Tuning a nanobody against a bacterial DUF4375 protein

The starting design was a 124-residue nanobody, modelled against a patch of helices and loops on a DUF4375 domain-containing protein from bacteria.

Target sequence: MITESTIERVLARLESGRDDFAVEIQDFAEAQPFLMSYLTNEETEAFTEEEREFLLFGALVIYQSVTDQLVEPGVADVAQISAAEEANYVILQGTKGNFRDRLTPFFEQSPQEDLLAFVEDMLVADEEDAITKEGREPLFVTLKTVVDVLT

Starting nanobody: EVQLVESGGGLVRAGGSLRLSCAASLRIQNRPGVTMGWFRQDPGKEREFVAAIRGFLGTTSYPDSVKGRFTISKDNARNAVYLQMNNLKPEDTAVYYCAVSYKSSRDPADYKYWGQGTQVTVSS

Residues are numbered sequentially along each chain, without an antibody numbering scheme. All structures and outcomes here were computed, and none was confirmed by experiment.

In the binder's CDR1 loop, R27 hydrogen-bonded to the backbone of target E15 and S16, and N30 to that of target L14. P32 lay against target E53, F54 and F57, while the G33 backbone hydrogen-bonded to target E53. In CDR2, R54 formed salt bridges with target E49, E50 and E53, and F56 rested on a largely hydrophobic surface around target F21. From CDR3, Y102 reached target E128, and K103 and S104 met target E50. Framework residue N76 touched target G17.

Substitutions were always made in the binder, on the running best, which began as this design.

Step 1. R27K and F56L were made together. R27 had contacted target E15 and S16, and F56 had packed against target F21, I25, E53, L56 and F57. Predicted binding improved, and the pair became the running best. K27 only grazed E15, while the leucine kept F21, E53 and F57. Binder N30 gained hydrogen bonds to the backbone of target D19 and F21, and binder Q29 settled against target G17. A smaller side chain at 56 may have let CDR1 sit closer, though the two effects were not separated.

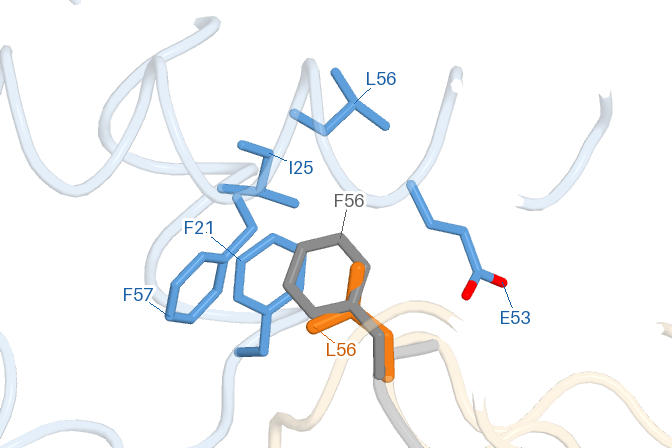
F56L near target F21, I25, E53, L56 and F57, with the old side chain in gray, the new one in orange and target residues in blue. Dashes in these pictures mark polar contacts in a single prediction; the description keeps to bonds found in a majority of the models.

Step 2. Y102F removed the hydroxyl from a CDR3 tyrosine that leaned on target E128. The variant came out ahead in the prediction and was carried forward. Phenylalanine made the same contact, which suggests that the ring was the useful part. The contacts alone did not explain the gain.

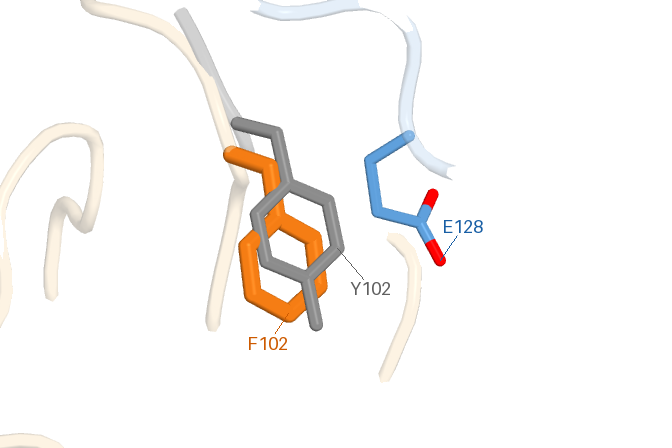
Y102F beside target E128.

Step 3. R106Y replaced a CDR3 arginine that had no consistent contact with the target. Predicted binding was essentially unchanged, and the running best kept R106. Tyrosine found no steady partner either, so this position probably lay outside the working interface.

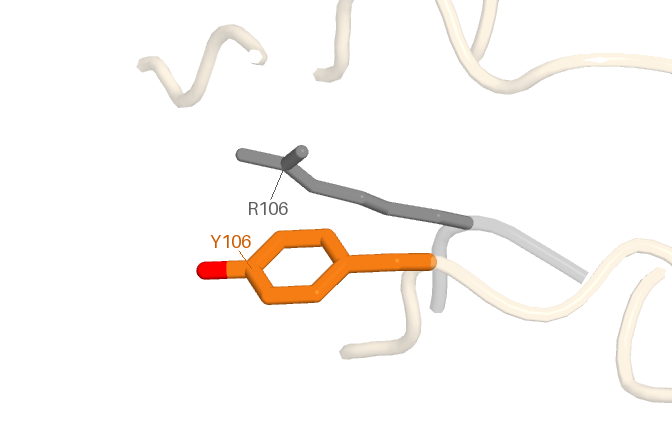
R106Y, with no target residue near enough to be drawn.

Step 4. G33S came with K103Y. The G33 backbone had hydrogen-bonded to target E53, and K103 had rested against target E50. The modelled interface deteriorated sharply, and the nanobody could no longer be placed with confidence. Serine may have crowded a close backbone approach, or losing a positive charge near E50 may have been enough.

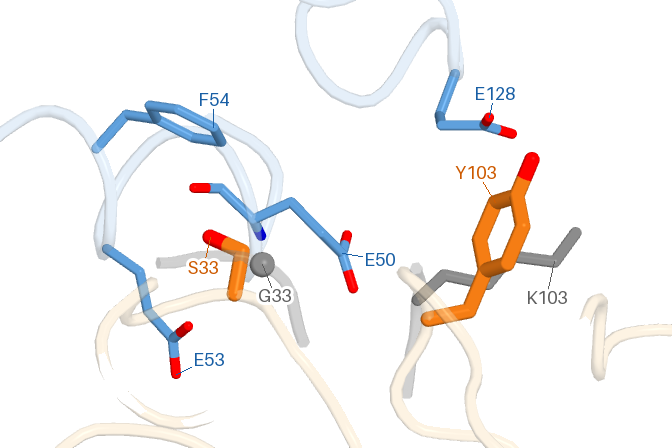
K103Y and G33S laid onto the earlier design's pose, with target E50, E53, F54 and E128.

Step 5. P32V and G33N changed neighbors in CDR1, the proline lying on target E53, F54 and F57 and the glycine bonded to E53. The pair was predicted to destabilize the complex severely, and no reliable binding pose emerged. Proline restricts a backbone, whereas glycine permits turns that other residues resist, so replacing both plausibly altered the loop's shape.

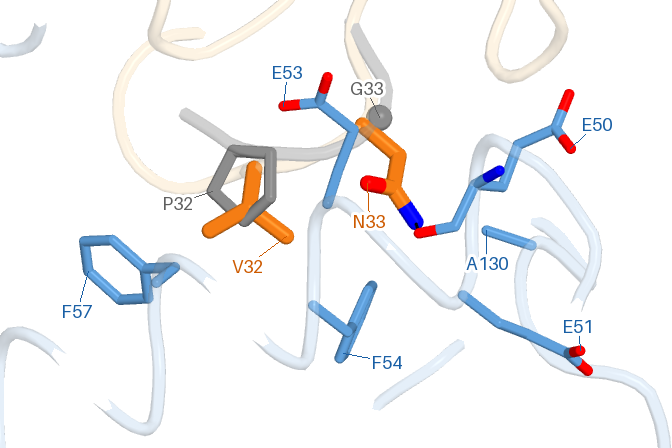
P32V and G33N among target E50, E51, E53, F54, F57 and A130.

Step 6. P32Y was paired with L57M in CDR2. Binder P32 had touched target E53, F54 and F57, and binder L57 had touched target F21. Predicted binding was much weaker, with the nanobody's placement left uncertain. Tyrosine may have been too large for the proline's site, but the methionine could also have contributed.

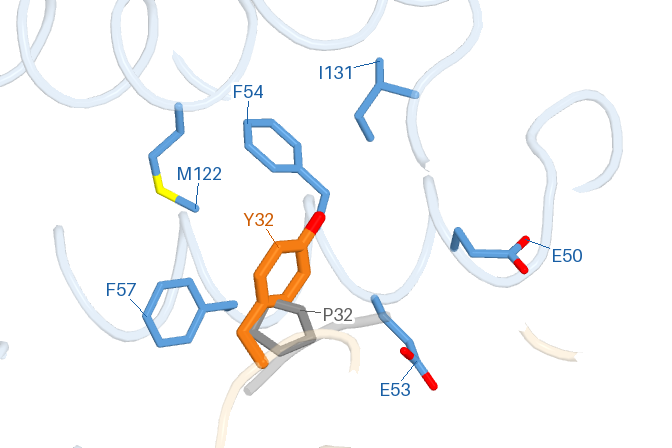
P32Y with target E50, E53, F54, F57, M122 and I131.

Step 7. K103H, made alone, changed the lysine lying against target E50. Predicted binding was greatly reduced. Histidine merely brushed target E50, E128 and D129. Being shorter and mostly uncharged at neutral pH, it probably suited these acidic surroundings less well than lysine. A change at 103 could therefore also have accounted for step 4.

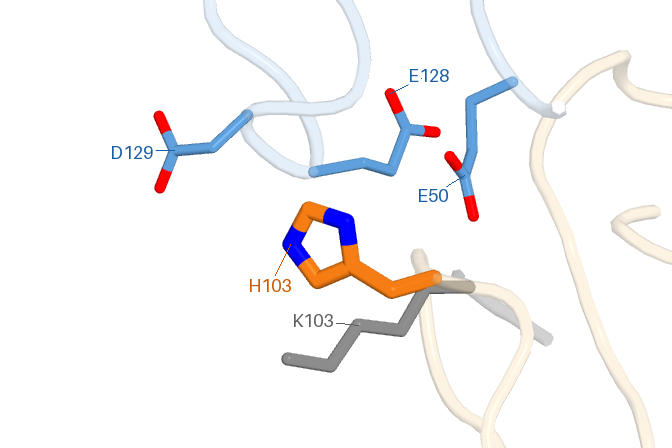
K103H near target E50, E128 and D129.

Step 8. K27R restored the original arginine where lysine had only skimmed target E15, and G55L added a side chain at a CDR2 position with no steady target contact. The modelled interface improved greatly, and both substitutions entered the running best. R27 packed against E15, binder Q29 added a contact with target S16, and binder N76 left target G17. L55 made no lasting contact. Arginine may have seated CDR1 better, and leucine may have restrained CDR2, but neither was tested alone.

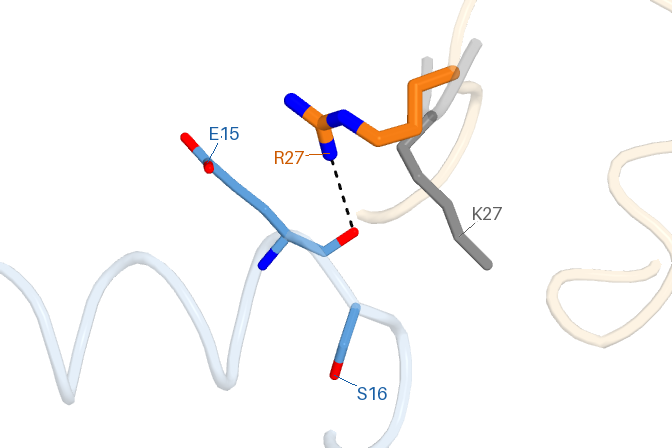
K27R beside target E15 and S16.

Step 9. N30K and P32F were introduced together. N30 had hydrogen-bonded to the backbone of target L14, D19 and F21, and P32 had covered target E53, F54 and F57. This variant fell far behind in the prediction, and its pose shifted. K30 touched target E15 but made none of those hydrogen bonds, while F32 exchanged target F57 for I131. Binder R27 and Q29 lost their contacts too, as though the larger side chains had displaced CDR1.

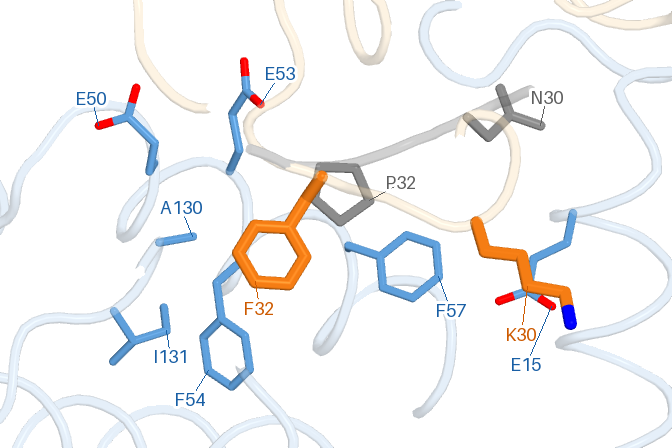
P32F and N30K with target E15, E50, E53, F54, F57, A130 and I131.

Step 10. N30W changed only that asparagine, which had packed on target L14 and F21 as well as bonding to the backbone. Predicted binding was far weaker. Tryptophan lay against target L14 and E15 without the hydrogen bonds, and binder R27 and Q29 again came away. As with lysine, a longer side chain seemed unable to replace a small amide fitted to the target's backbone.

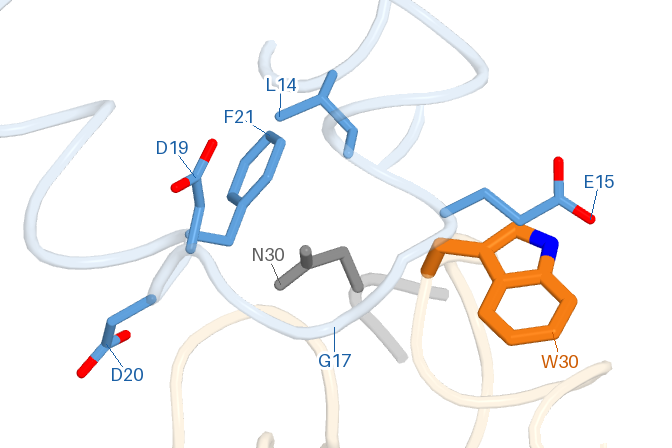
N30W among target L14, E15, G17, D19, D20 and F21.

Step 11. Q29Y accompanied G33K. Q29 had rested on target S16 and G17, and G33 had made its backbone bond to target E53. A large drop in predicted binding followed, and the model gave no dependable pose. Lysine might seem a natural partner for the nearby glutamates, but there may have been little room at 33. The tyrosine's share was unknown.

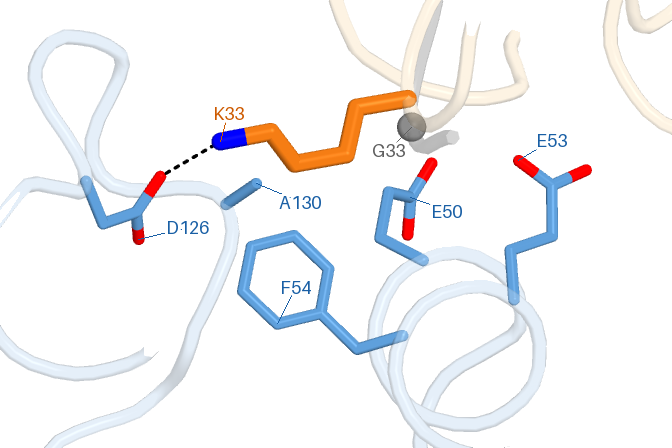
G33K near target E50, E53, F54, D126 and A130.

Step 12. R54T replaced the arginine salt-bridged to target E49, E50 and E53. Predicted binding was reduced. Threonine offered a hydrogen bond to E53 but no salt bridge, and binder K103 lost target E50. Binder L57 gained packing against target E53 and L56, which apparently did not make up for removing a positive charge from the glutamate cluster.

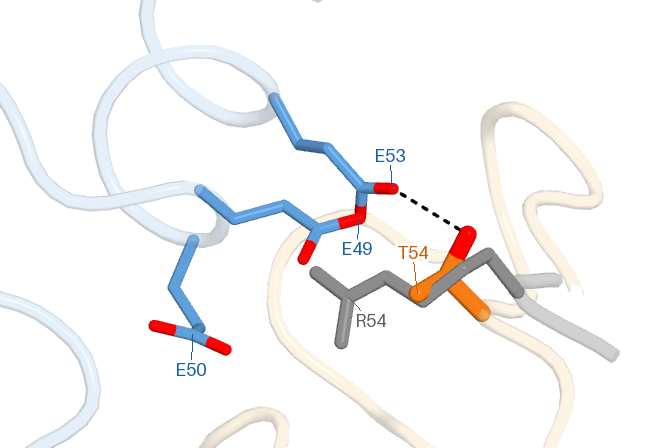
R54T facing target E49, E50 and E53.

Step 13. Q29M and G33L put hydrophobic side chains at the positions that had met target S16 and G17, and target E53, respectively. The variant came out far behind in the prediction. M29 had no steady partner. L33 kept the backbone bond and reached target E50 and A130, but binder P32 lost target E53 and F54, and binder R27 lost target E15. The leucine may have wedged its proline neighbor away, although the methionine could also have loosened the loop.

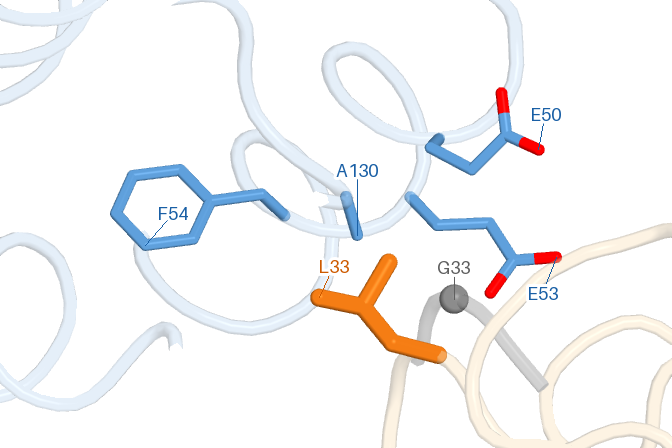
G33L with target E50, E53, F54 and A130.

Step 14. R27T shortened the side chain that packed against target E15. The modelled interface deteriorated. Threonine made only glancing contact with E15, suggesting that arginine's reach, and perhaps its charge, had helped there.

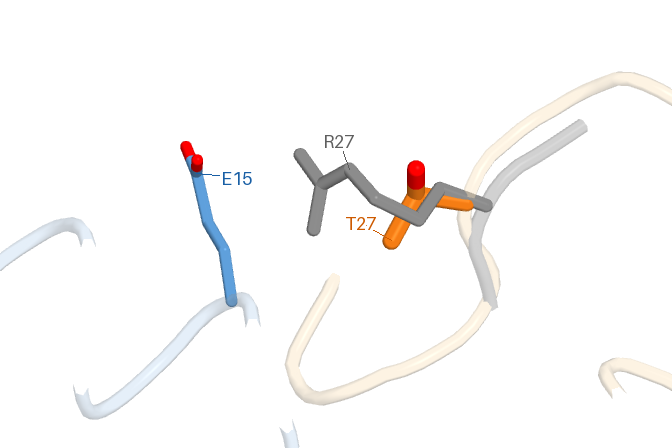
R27T beside target E15.

Step 15. Q29L altered just the glutamine resting on target S16 and G17. It was predicted to destabilize the complex. Leucine made no consistent contact, binder R27 lost target E15, and binder N30 lost its hydrogen bond and packing with target F21. Binder N76 returned to target G17. Glutamine's polar tip probably suited this stretch of the target and helped to position its CDR1 neighbors.

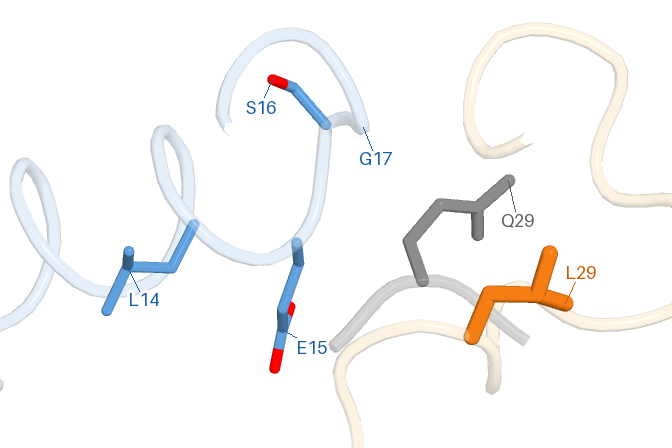
Q29L near target L14, E15, S16 and G17.

Step 16. R27S was combined with K112R. R27 had lain on target E15, and K112, in CDR3, had formed a salt bridge with target E128. Predicted binding was weaker. S27 had no steady contact, and binder Q29 lost target S16. R112 kept the positive charge but only grazed target E127 and E128. Shortening residue 27 may have been sufficient, as in step 14, so the cost of K112R remained uncertain.

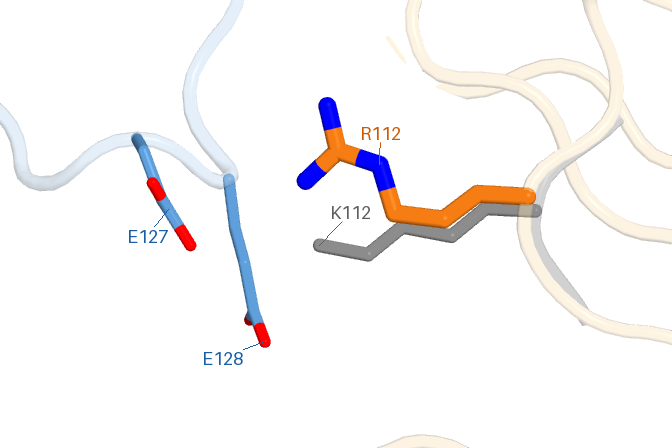
K112R near target E127 and E128.

Step 17. L56N exchanged the binder leucine packed on target F21 and E53 for a polar residue of similar size. The modelled interface deteriorated badly, leaving no trustworthy pose. Both phenylalanine and leucine had supported a complex here, so the likely requirement was a nonpolar surface against F21.

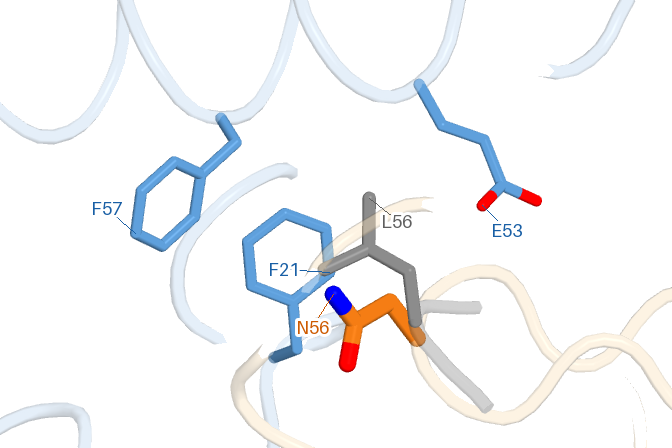
L56N with target F21, E53 and F57.

Step 18. R54S and K103Y replaced the arginine bridging target E49, E50 and E53 and the lysine on E50. Predicted binding was greatly reduced. S54 hydrogen-bonded to E53, Y103 still packed on E50, and binder L57 gained E53. However, binder R27 lost target E15 and binder N30 lost target F21. Removing both positive charges from this acidic surface probably cost more than packing could repay.

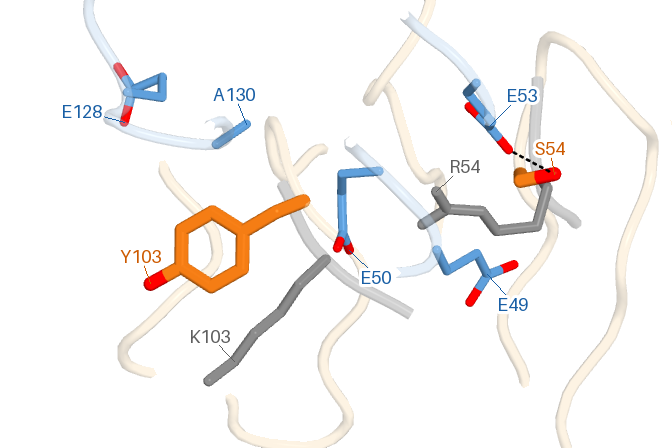
R54S and K103Y among target E49, E50, E53, E128 and A130.

The best design overall was the one from step 8. It differed from the start by G55L, F56L and Y102F, came out far ahead of it in the prediction, and had a confidently modelled interface.

Final nanobody: EVQLVESGGGLVRAGGSLRLSCAASLRIQNRPGVTMGWFRQDPGKEREFVAAIRLLLGTTSYPDSVKGRFTISKDNARNAVYLQMNNLKPEDTAVYYCAVSFKSSRDPADYKYWGQGTQVTVSS

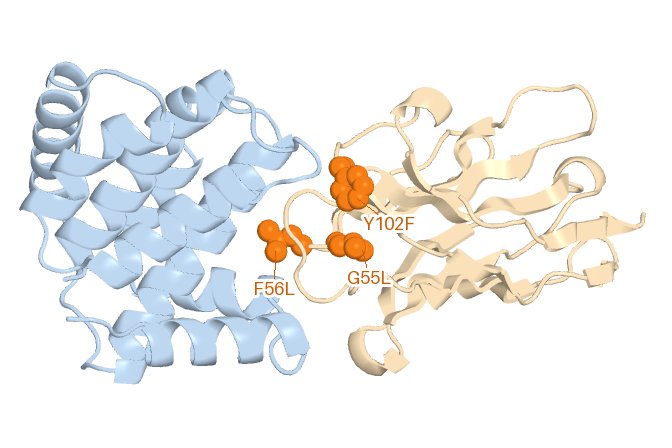
The final complex, with the target in pale blue, the binder in pale orange and the side chains that differ from the start as orange spheres.

Against this target, the predictions favored positive charge at the acidic patches. Binder R54 bridged target E49, E50 and E53, with K103 on E50 and S104 hydrogen-bonding to E49 and E50. Target E128 was met by binder K112 and by a ring at 102, where phenylalanine was preferred to tyrosine. Around target F21 they favored hydrophobic side chains, with leucines at binder 56 and 57. L55 belonged to the best design, but its own contribution was unresolved.

They also favored a closely fitted CDR1: a long arginine at 27 for target E15, glutamine at 29 for target S16 and G17, and a small asparagine at 30 for the backbone of target L14, D19 and F21. Binder P32 and G33 completed the fit around target E53, F54 and F57. Every variant that changed either fared much worse, though each carried a second substitution. The changes to avoid, by these predictions, were adding bulk at binder 30, 32 or 33, shortening 27, making 29 hydrophobic or 56 polar, and removing the positive charge at 54 or 103.